Designing a minibinder for xylose isomerase

The target is xylose isomerase, shown here as a sequence that may cover just one domain: MSTTQSDGIEATLSGCRPAEIDPIVVDAADLESTAPEHLRDLKAEFAARGYQPATLSVSGRFDGGDTLATQREADRLREFVRAASFLGAGRIEVRLDEVADRDAAEPALSALAERARREGVELVRVDDGSAAA

The starting minibinder is: GRRLKRFYDLSFQGEPSSDGWIRTVVYLDEFEVDEEEESEEDERRLYSQPLAIFEVPKELYPDFVRLAEELAEELNRQ

The two are predicted to dock like this:
């Protein structure tokens, strides 16, 4: 990286400033409720303590290859996409465990990602790396 | 055995904050790829973590996002 001037980089850095708010990950398993009023209150409580829920993290299980099971899981995850929106998170992280049937999950996750975008939420998938061992 | 390589990327999510400013969350993503595969579809995201929040002037937001590509390239050169 060059330490001498830049044209755009120094101008960009000079114009930006760190916020006085720390981003955090909220685990969906820790939510007491997904009611919109509860989530907005929780967002406000985090903000009062200097935190921003930046990511809602949720486990996804697609281990059956069964169309019905896949649809039920997609429906469950869709509810958390809405939760992320109410919480003010710009990203929902779907953690796929090591038994996930990725071929069966791909269409459901793509559709879910499209829905998330309409809610202002980016869906990202996080794979368990243990299968590489 | 397979040869697996890890690489990093920086990504951003922004929302309007106050007049003319965008509150931007910076995320660090870690990926794993099989060096013998030819497709991006073989990339697996192992981790995604929010790192920091910046207030970015709206007119500079595209430049700020482009900075992520430069920083990610530097991270991966190590």

All structures and outcomes here are computed, and none has been checked by experiment.

What does E55H+V56Y+L60M do to the starting design? The calculation strongly disfavors it. In the binder's third strand, Glu55 makes a backbone hydrogen bond with target Arg17 and Val56 rests on target Cys16, while Leu60 in the helix meets target Gly15. The candidate has no reliable bound structure. A bulky tyrosine may crowd this spot, but the three effects cannot be separated.

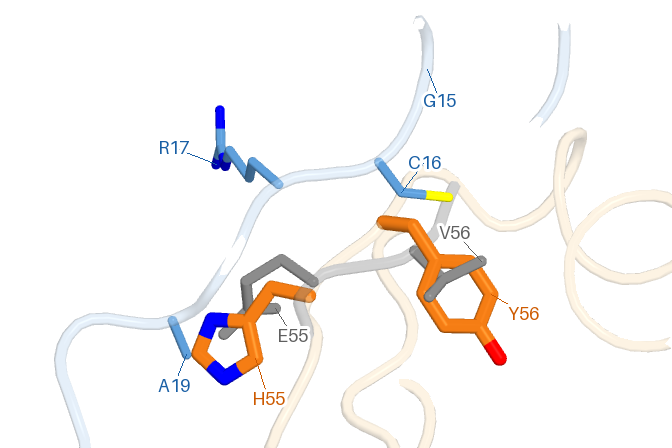
E55H and V56Y are overlaid on the earlier pose near target Gly15, Cys16, Arg17 and Ala19, with old side chains gray, new ones orange and target residues blue. In every panel, a dashed line is a polar contact in that particular model; a bond that most other predictions lack is treated as absent in the text.

How does R45L+L46Y+E74M fare? It is predicted to be highly damaging. The binder's third-strand Arg45 lies along target Val124, Arg125 and Val126 and hydrogen-bonds to the backbones of Arg125 and Asp127. Binder Leu46 only grazes the target, and Glu74 makes no lasting contact. No dependable pose emerges, perhaps partly because leucine lacks arginine's reach and polar tip.

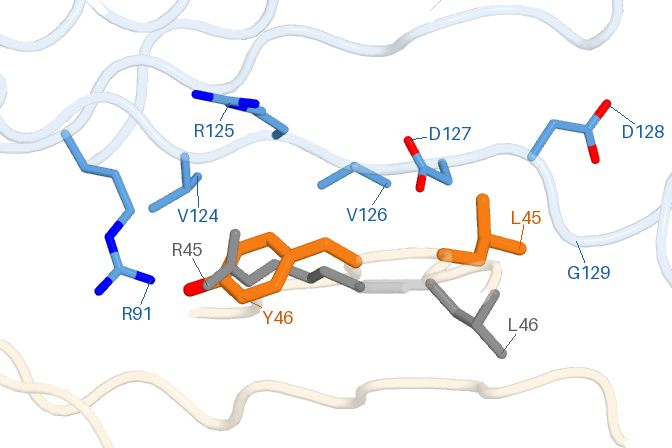
R45L and L46Y are overlaid on the earlier pose beside target Arg91 and Val124 through Gly129.

What about D29E alone? This is predicted to be very harmful. Asp29, in the binder's second strand, forms a salt bridge with target Arg91. Glutamate keeps the charge and adds one methylene group, yet the model cannot place the binder with any certainty. The bridge may be sensitive to geometry in this design.

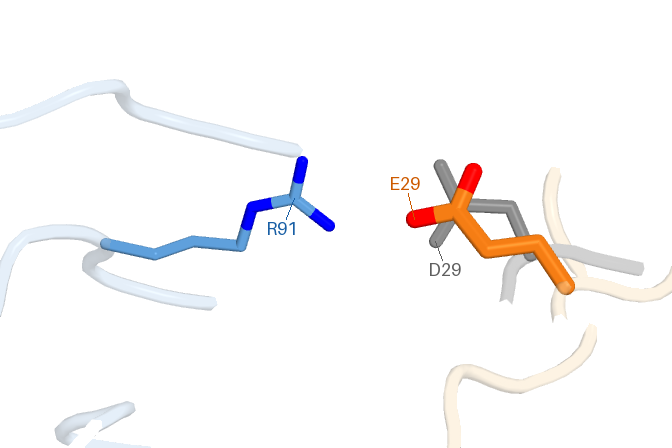
D29E is overlaid on the earlier pose next to target Arg91.

What comes of Y47S? The calculation favors it, and it joins the working design. Both tyrosine and serine at this third-strand position only brush target Val126. The ring appears dispensable, but the contacts do not explain the gain.

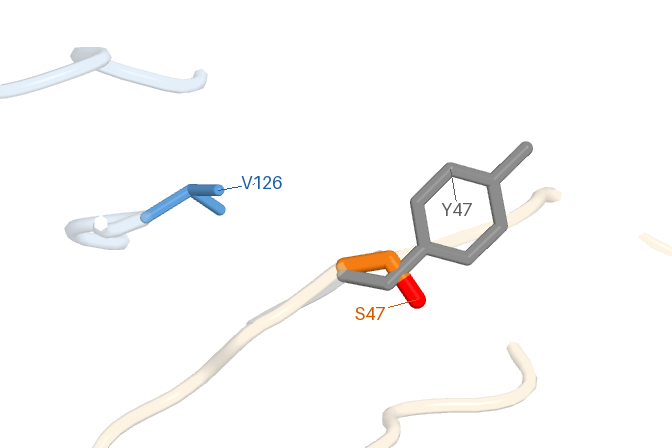
Y47S is shown with target Val126.

How does R45Q+L51I+F54W compare with this working design? It is predicted to be beneficial, and all three substitutions are carried forward. Where binder Phe54 touches target Pro18, the larger tryptophan spreads over Cys16, Arg17 and Pro18. Binder Gln45 keeps target Val126 and the backbone bond to Asp127 but gives up Val124 and the bond to Arg125. Binder Ile51, like leucine, just skims target Pro23. The broader ring is a plausible source of the gain, though this candidate does not isolate it.

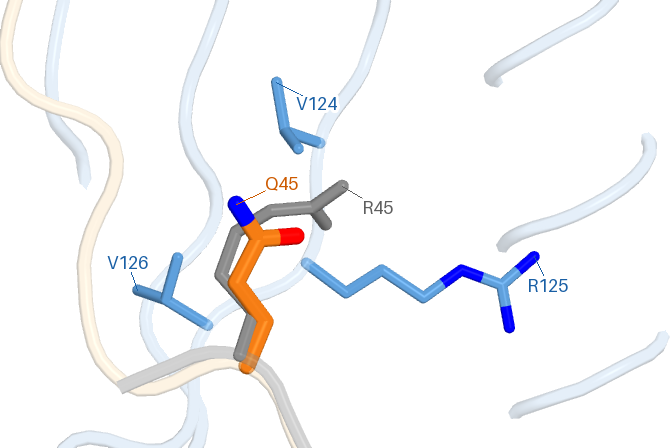
R45Q is shown with target Val124, Arg125 and Val126.

What does D29E do in this setting? It is strongly disfavored by the calculation. A pose is found, but binder Glu29 has no persistent contact, so the salt bridge to target Arg91 is gone. Binder Arg23 also loses its hydrogen bond to target Gln52, which suggests a disturbance beyond the substituted site.

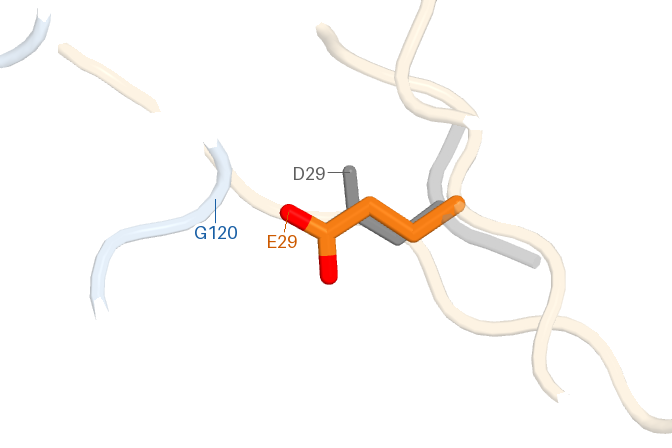
D29E is shown near target Gly120, with the old binder overlaid on the new pose.

What is the effect of F12L+E30R+Q45R? The set is predicted to be advantageous and becomes part of the working design. Restored binder Arg45 again lies along target Val124 through Val126 and bonds to the Arg125 backbone, although it comes near the like charge of target Arg91. Binder Leu12 drops phenylalanine's faint touch on Arg91, and position 30 stays clear of the target. The recovered contacts may account for the gain, but the other two substitutions could contribute.

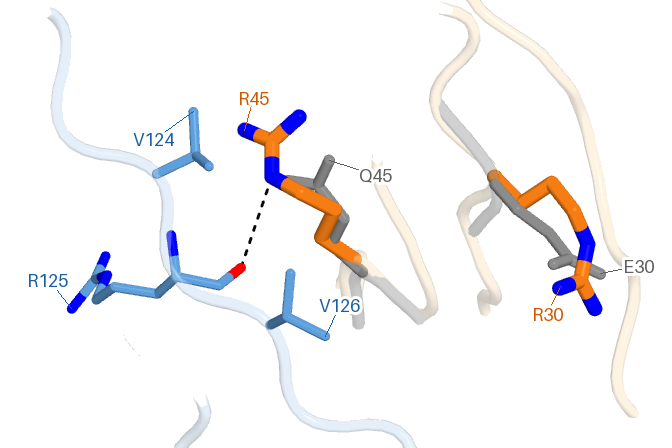
Q45R and E30R are shown with target Val124, Arg125 and Val126.

Does Q13N+G14P+E38P change the picture? It is predicted to be neutral and is not adopted. Gln13, in the binder's first strand, rests on target Gly90 and hydrogen-bonds to Glu122. The shorter asparagine bonds to the Gly90 backbone instead, apparently an even trade. Neither proline engages the target. Elsewhere, binder Val25 gains target Ala54, while binder Arg23 loses its bond to target Gln52 and binder Arg45 stops packing against target Arg125.

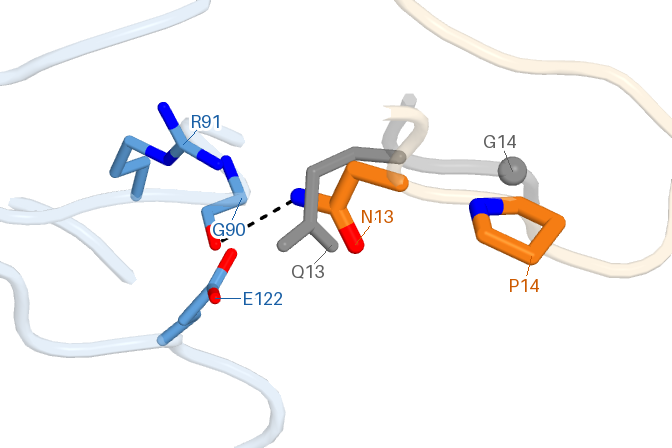
Q13N and G14P are shown with target Gly90, Arg91 and Glu122.

And G1S+Q13N+L71I? The calculation rates it about level with the working design, which stays unchanged. Binder Asn13 again swaps the bond to target Glu122 for one to the Gly90 backbone. Binder positions 1 and 71 make no sustained contact before or after. Either amide therefore seems to suit position 13.

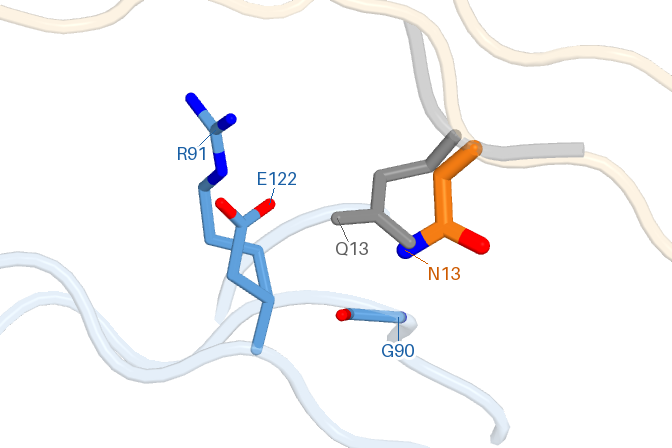
Q13N is shown with target Gly90, Arg91 and Glu122.

What happens with Y27E? It is predicted to be severely deleterious. Tyr27, in the binder's second strand, packs against target Ala54 and Arg91 and hydrogen-bonds to the Ala54 backbone. Glutamate gains a salt bridge with Arg91 and a hydrogen bond to target Thr55, but lets go of Ala54. Binder Arg45 also stops packing against target Arg125. The ring's fit and backbone bond seem to be worth more here than an added charge pair.

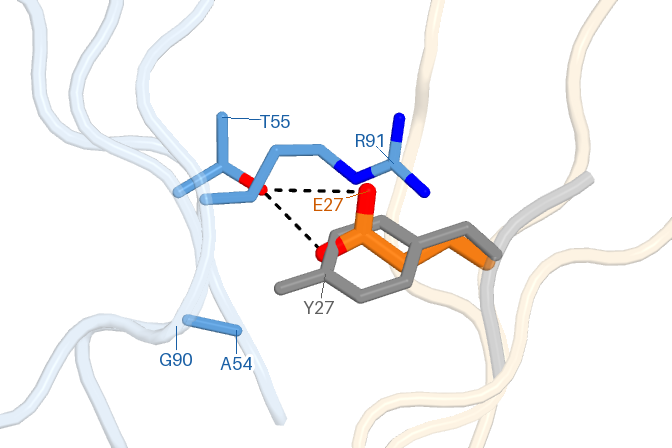
Y27E is shown with target Ala54, Thr55, Gly90 and Arg91.

Where does D29S+I51P+E70R leave the design? The prediction is that it does substantial harm. Binder Ser29 keeps only a hydrogen bond to target Arg91 in place of the salt bridge. Binder Pro51 packs against target Pro23, but proline lacks a backbone NH and may distort the strand. Binder Arg70 loses glutamate's light contact with target Gln5 and Ile9. Binder Tyr27 and Glu55 pick up contacts, while Ser11 loses its bond to target Arg91 and Arg45 parts from target Arg125. No single cause stands out.

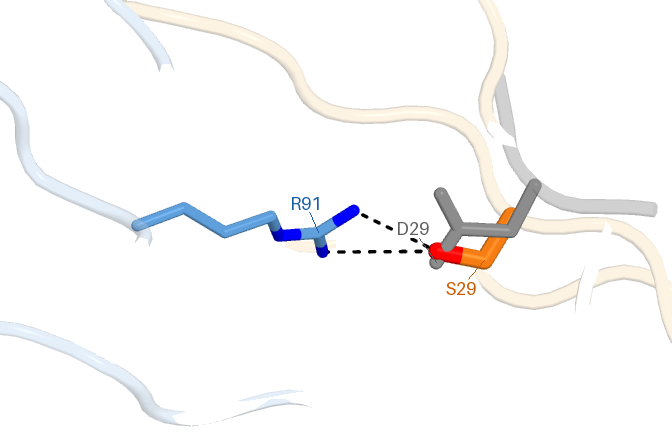
D29S is shown with target Arg91.

How is R44Y+Q49P+P57L judged? The calculation heavily disfavors it. Binder Arg44 forms a salt bridge with target Asp127 and rests on Ala131. At the other end of the third strand, Pro57 fits against target Gly15 and Cys16, while Gln49 between them hardly reaches target Val25. No trustworthy complex results. The lost charge, a mid-strand proline or the replacement of Pro57 could each be responsible.

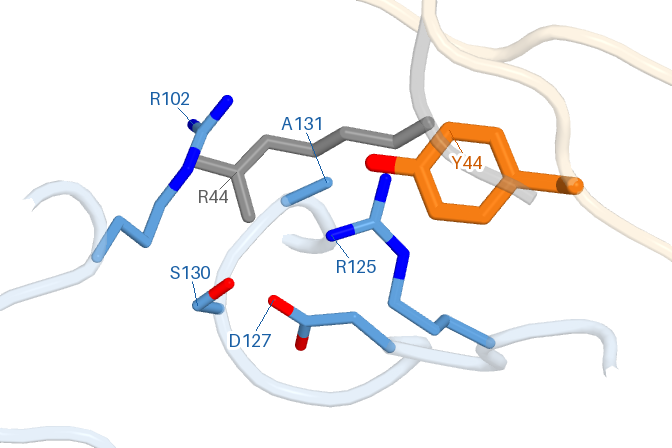
R44Y is overlaid on the earlier pose among target Arg102, Arg125, Asp127, Ser130 and Ala131.

What follows from L4W+S47G+S48A? It is predicted to be harmful. Binder Ser48 hydrogen-bonds to target Arg91, whereas alanine has no hydroxyl and bonds through its backbone to target Glu93. Binder Gly47 only brushes the target, and Trp4 loses leucine's slight contact with target Ala131. Binder Arg44 loses its salt bridge to target Asp127, and Arg45 disengages from target Arg125. The missing hydroxyl or glycine's flexibility may loosen this stretch of strand.

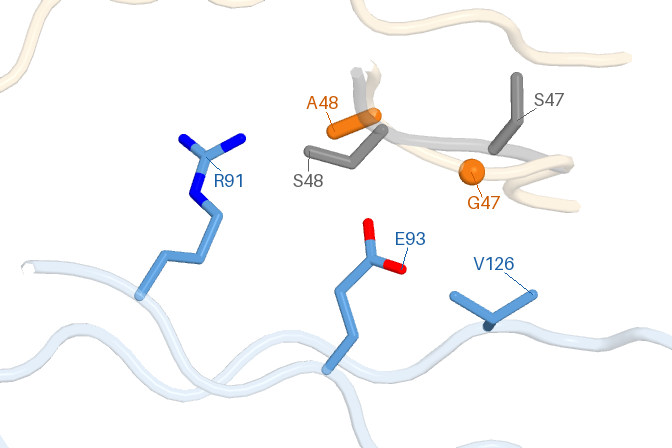
S48A and S47G are shown with target Arg91, Glu93 and Val126.

What about S48Y+D63E+F64W? This is predicted to be very damaging. Binder Tyr48 packs against target Arg91, Val124 and Val126 but loses serine's hydrogen bond. In the binder's helix, Glu63 and Trp64 both settle onto target Thr12, with Trp64 keeping phenylalanine's contact to Cys16. Meanwhile binder Leu67 loses target Leu13, and Arg45 loses its bond to target Arg125. The larger side chains may be displacing their neighbors.

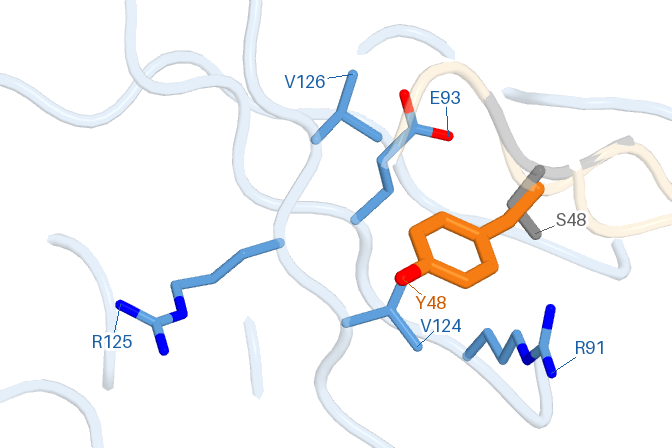
S48Y is shown with target Arg91, Glu93, Val124, Arg125 and Val126.

What does W54F do on its own? The calculation disfavors it. In the working design, binder Trp54 covers target Leu13, Cys16, Arg17 and Pro18, while phenylalanine reaches only Pro18. This single substitution isolates the predicted advantage of tryptophan, most likely because its larger ring buries more of the patch.

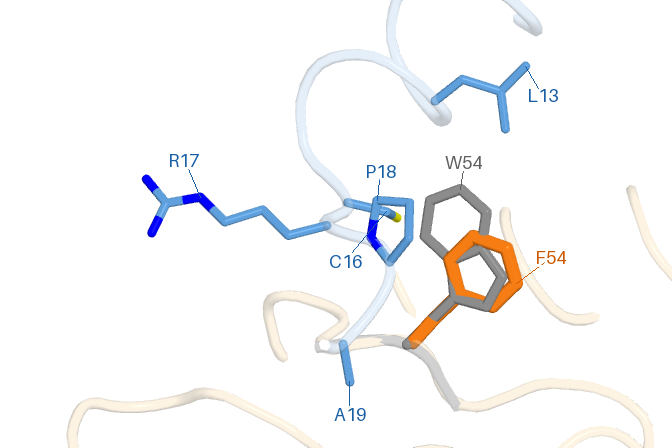
W54F is shown with target Leu13 and Cys16 through Ala19.

How does D29E fare in the present working design? It is predicted to be tolerated, with no clear gain, and is not kept. Binder Glu29 now holds the salt bridge to target Arg91, although binder Arg23 loses target Gln52 and Arg45 no longer packs against target Arg125. Glutamate's effect thus seems to depend on the surrounding design and whether the bridge survives. The contacts do not show why it survives here.

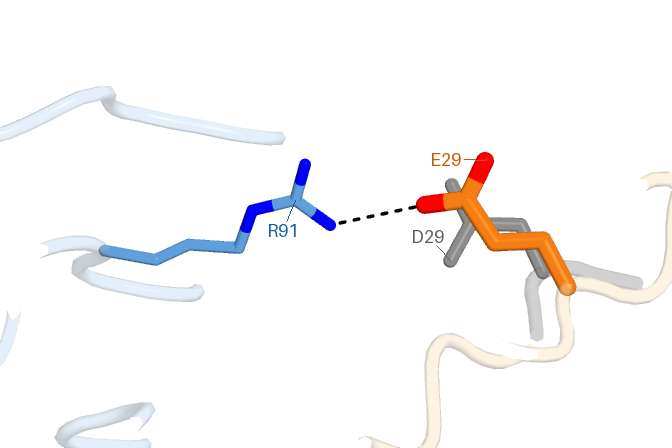
D29E is shown with target Arg91.

What is the result of Q13L+R23L+T24V? It is predicted to be harmless but no improvement, so the working design stands. Binder Leu13 packs against target Gly90 and Glu122 without a hydrogen bond. In the binder's second strand, Leu23 gives up the bond to target Gln52 and grazes Ala19, and Val24 stays out of contact. Binder Arg45 parts from target Arg125, while binder Glu55 gains a salt bridge with target Arg17, which may offset the losses.

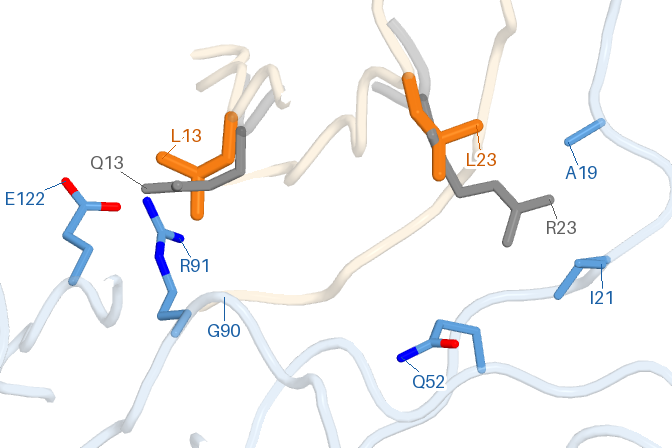
Q13L and R23L are shown with target Ala19, Ile21, Gln52, Gly90, Arg91 and Glu122.

What does I22L+D29E+R45P bring? It is predicted to be highly deleterious, and no credible pose is found. Binder Ile22 has no stable target contact, and D29E alone is tolerated in this design, so suspicion falls on Pro45. Proline removes the side chain lying along target Val124 through Val126 and may disrupt backbone pairing with Asp127, although it is not tested alone.

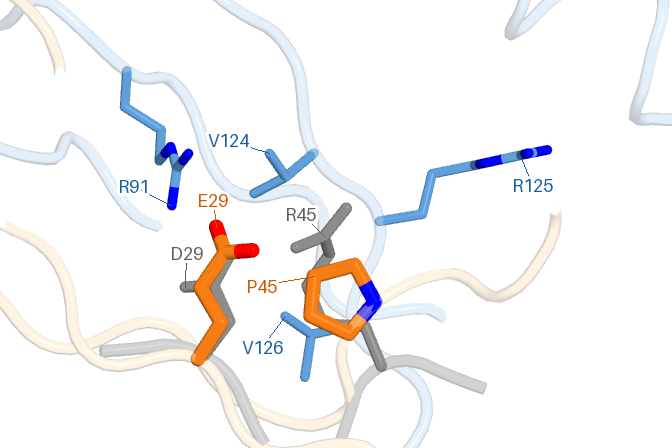
R45P and D29E are overlaid on the earlier pose beside target Arg91, Val124, Arg125 and Val126.

How does S11T+D19E+W54F compare? It is strongly disfavored, with no convincing bound arrangement. Ser11, in the binder's first strand, hydrogen-bonds to target Arg91, and Asp19 sits in a loop without target contact. W54F alone costs less than this, so the other substitutions probably add to the harm. Threonine's extra methyl group may fit poorly beside Arg91.

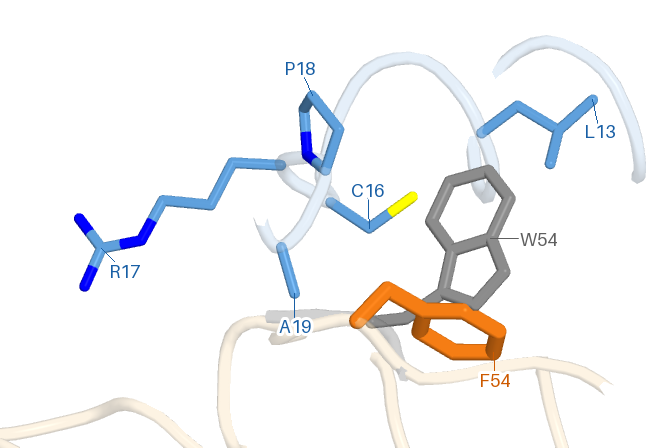
W54F is shown with target Leu13, Cys16, Arg17, Pro18 and Ala19.

The best design overall carries F12L+E30R+Y47S+L51I+F54W, with Arg45 back as it began. The calculation places it far above the start and is confident in its interface. Its sequence is: GRRLKRFYDLSLQGEPSSDGWIRTVVYLDRFEVDEEEESEEDERRLSSQPIAIWEVPKELYPDFVRLAEELAEELNRQ

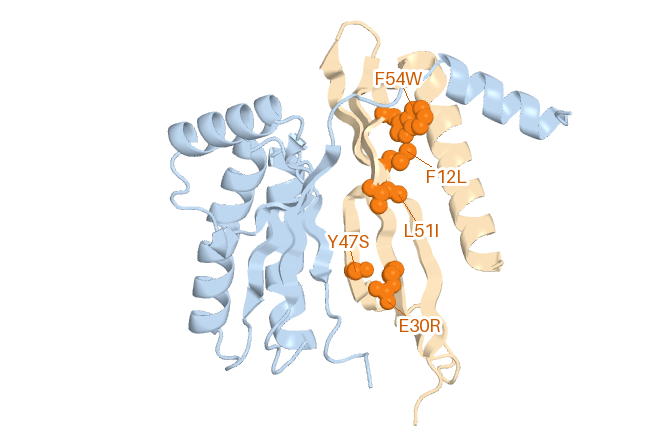
The final complex is shown with the target pale blue, the binder pale orange and the side chains that differ from the start as orange spheres.

For this target, the predictions favor a binder whose third strand makes backbone bonds with target Arg17, Ala19 and Asp127. Along that strand, they favor a broad tryptophan at position 54 over target Leu13, Cys16, Arg17 and Pro18, and serine over tyrosine at 47. Binder Arg44 supplies a positive partner for target Asp127, and Arg45 a long side chain along target Val124 through Val126, though glutamine also appears workable at 45. Binder Pro50, Ile53, Val56 and Pro57, with Leu60, Phe64 and Leu67 in the helix, provide nonpolar packing, but none is tested singly.

Around target Arg91, the favored arrangement is tyrosine at binder position 27, small hydroxyl side chains at 11 and 48, and an acid at 29, where aspartate is more dependable than glutamate. Binder position 13 accepts glutamine, asparagine or leucine, and the hydrogen bond from 23 appears optional.

The predictions argue against replacing the binder's Tyr27 with glutamate or shrinking Trp54 to phenylalanine. Less certainly, since the evidence comes from combined substitutions, they warn against new prolines in the third strand, bulky rings at 48 or 56, and removing the charge at 29 or 44.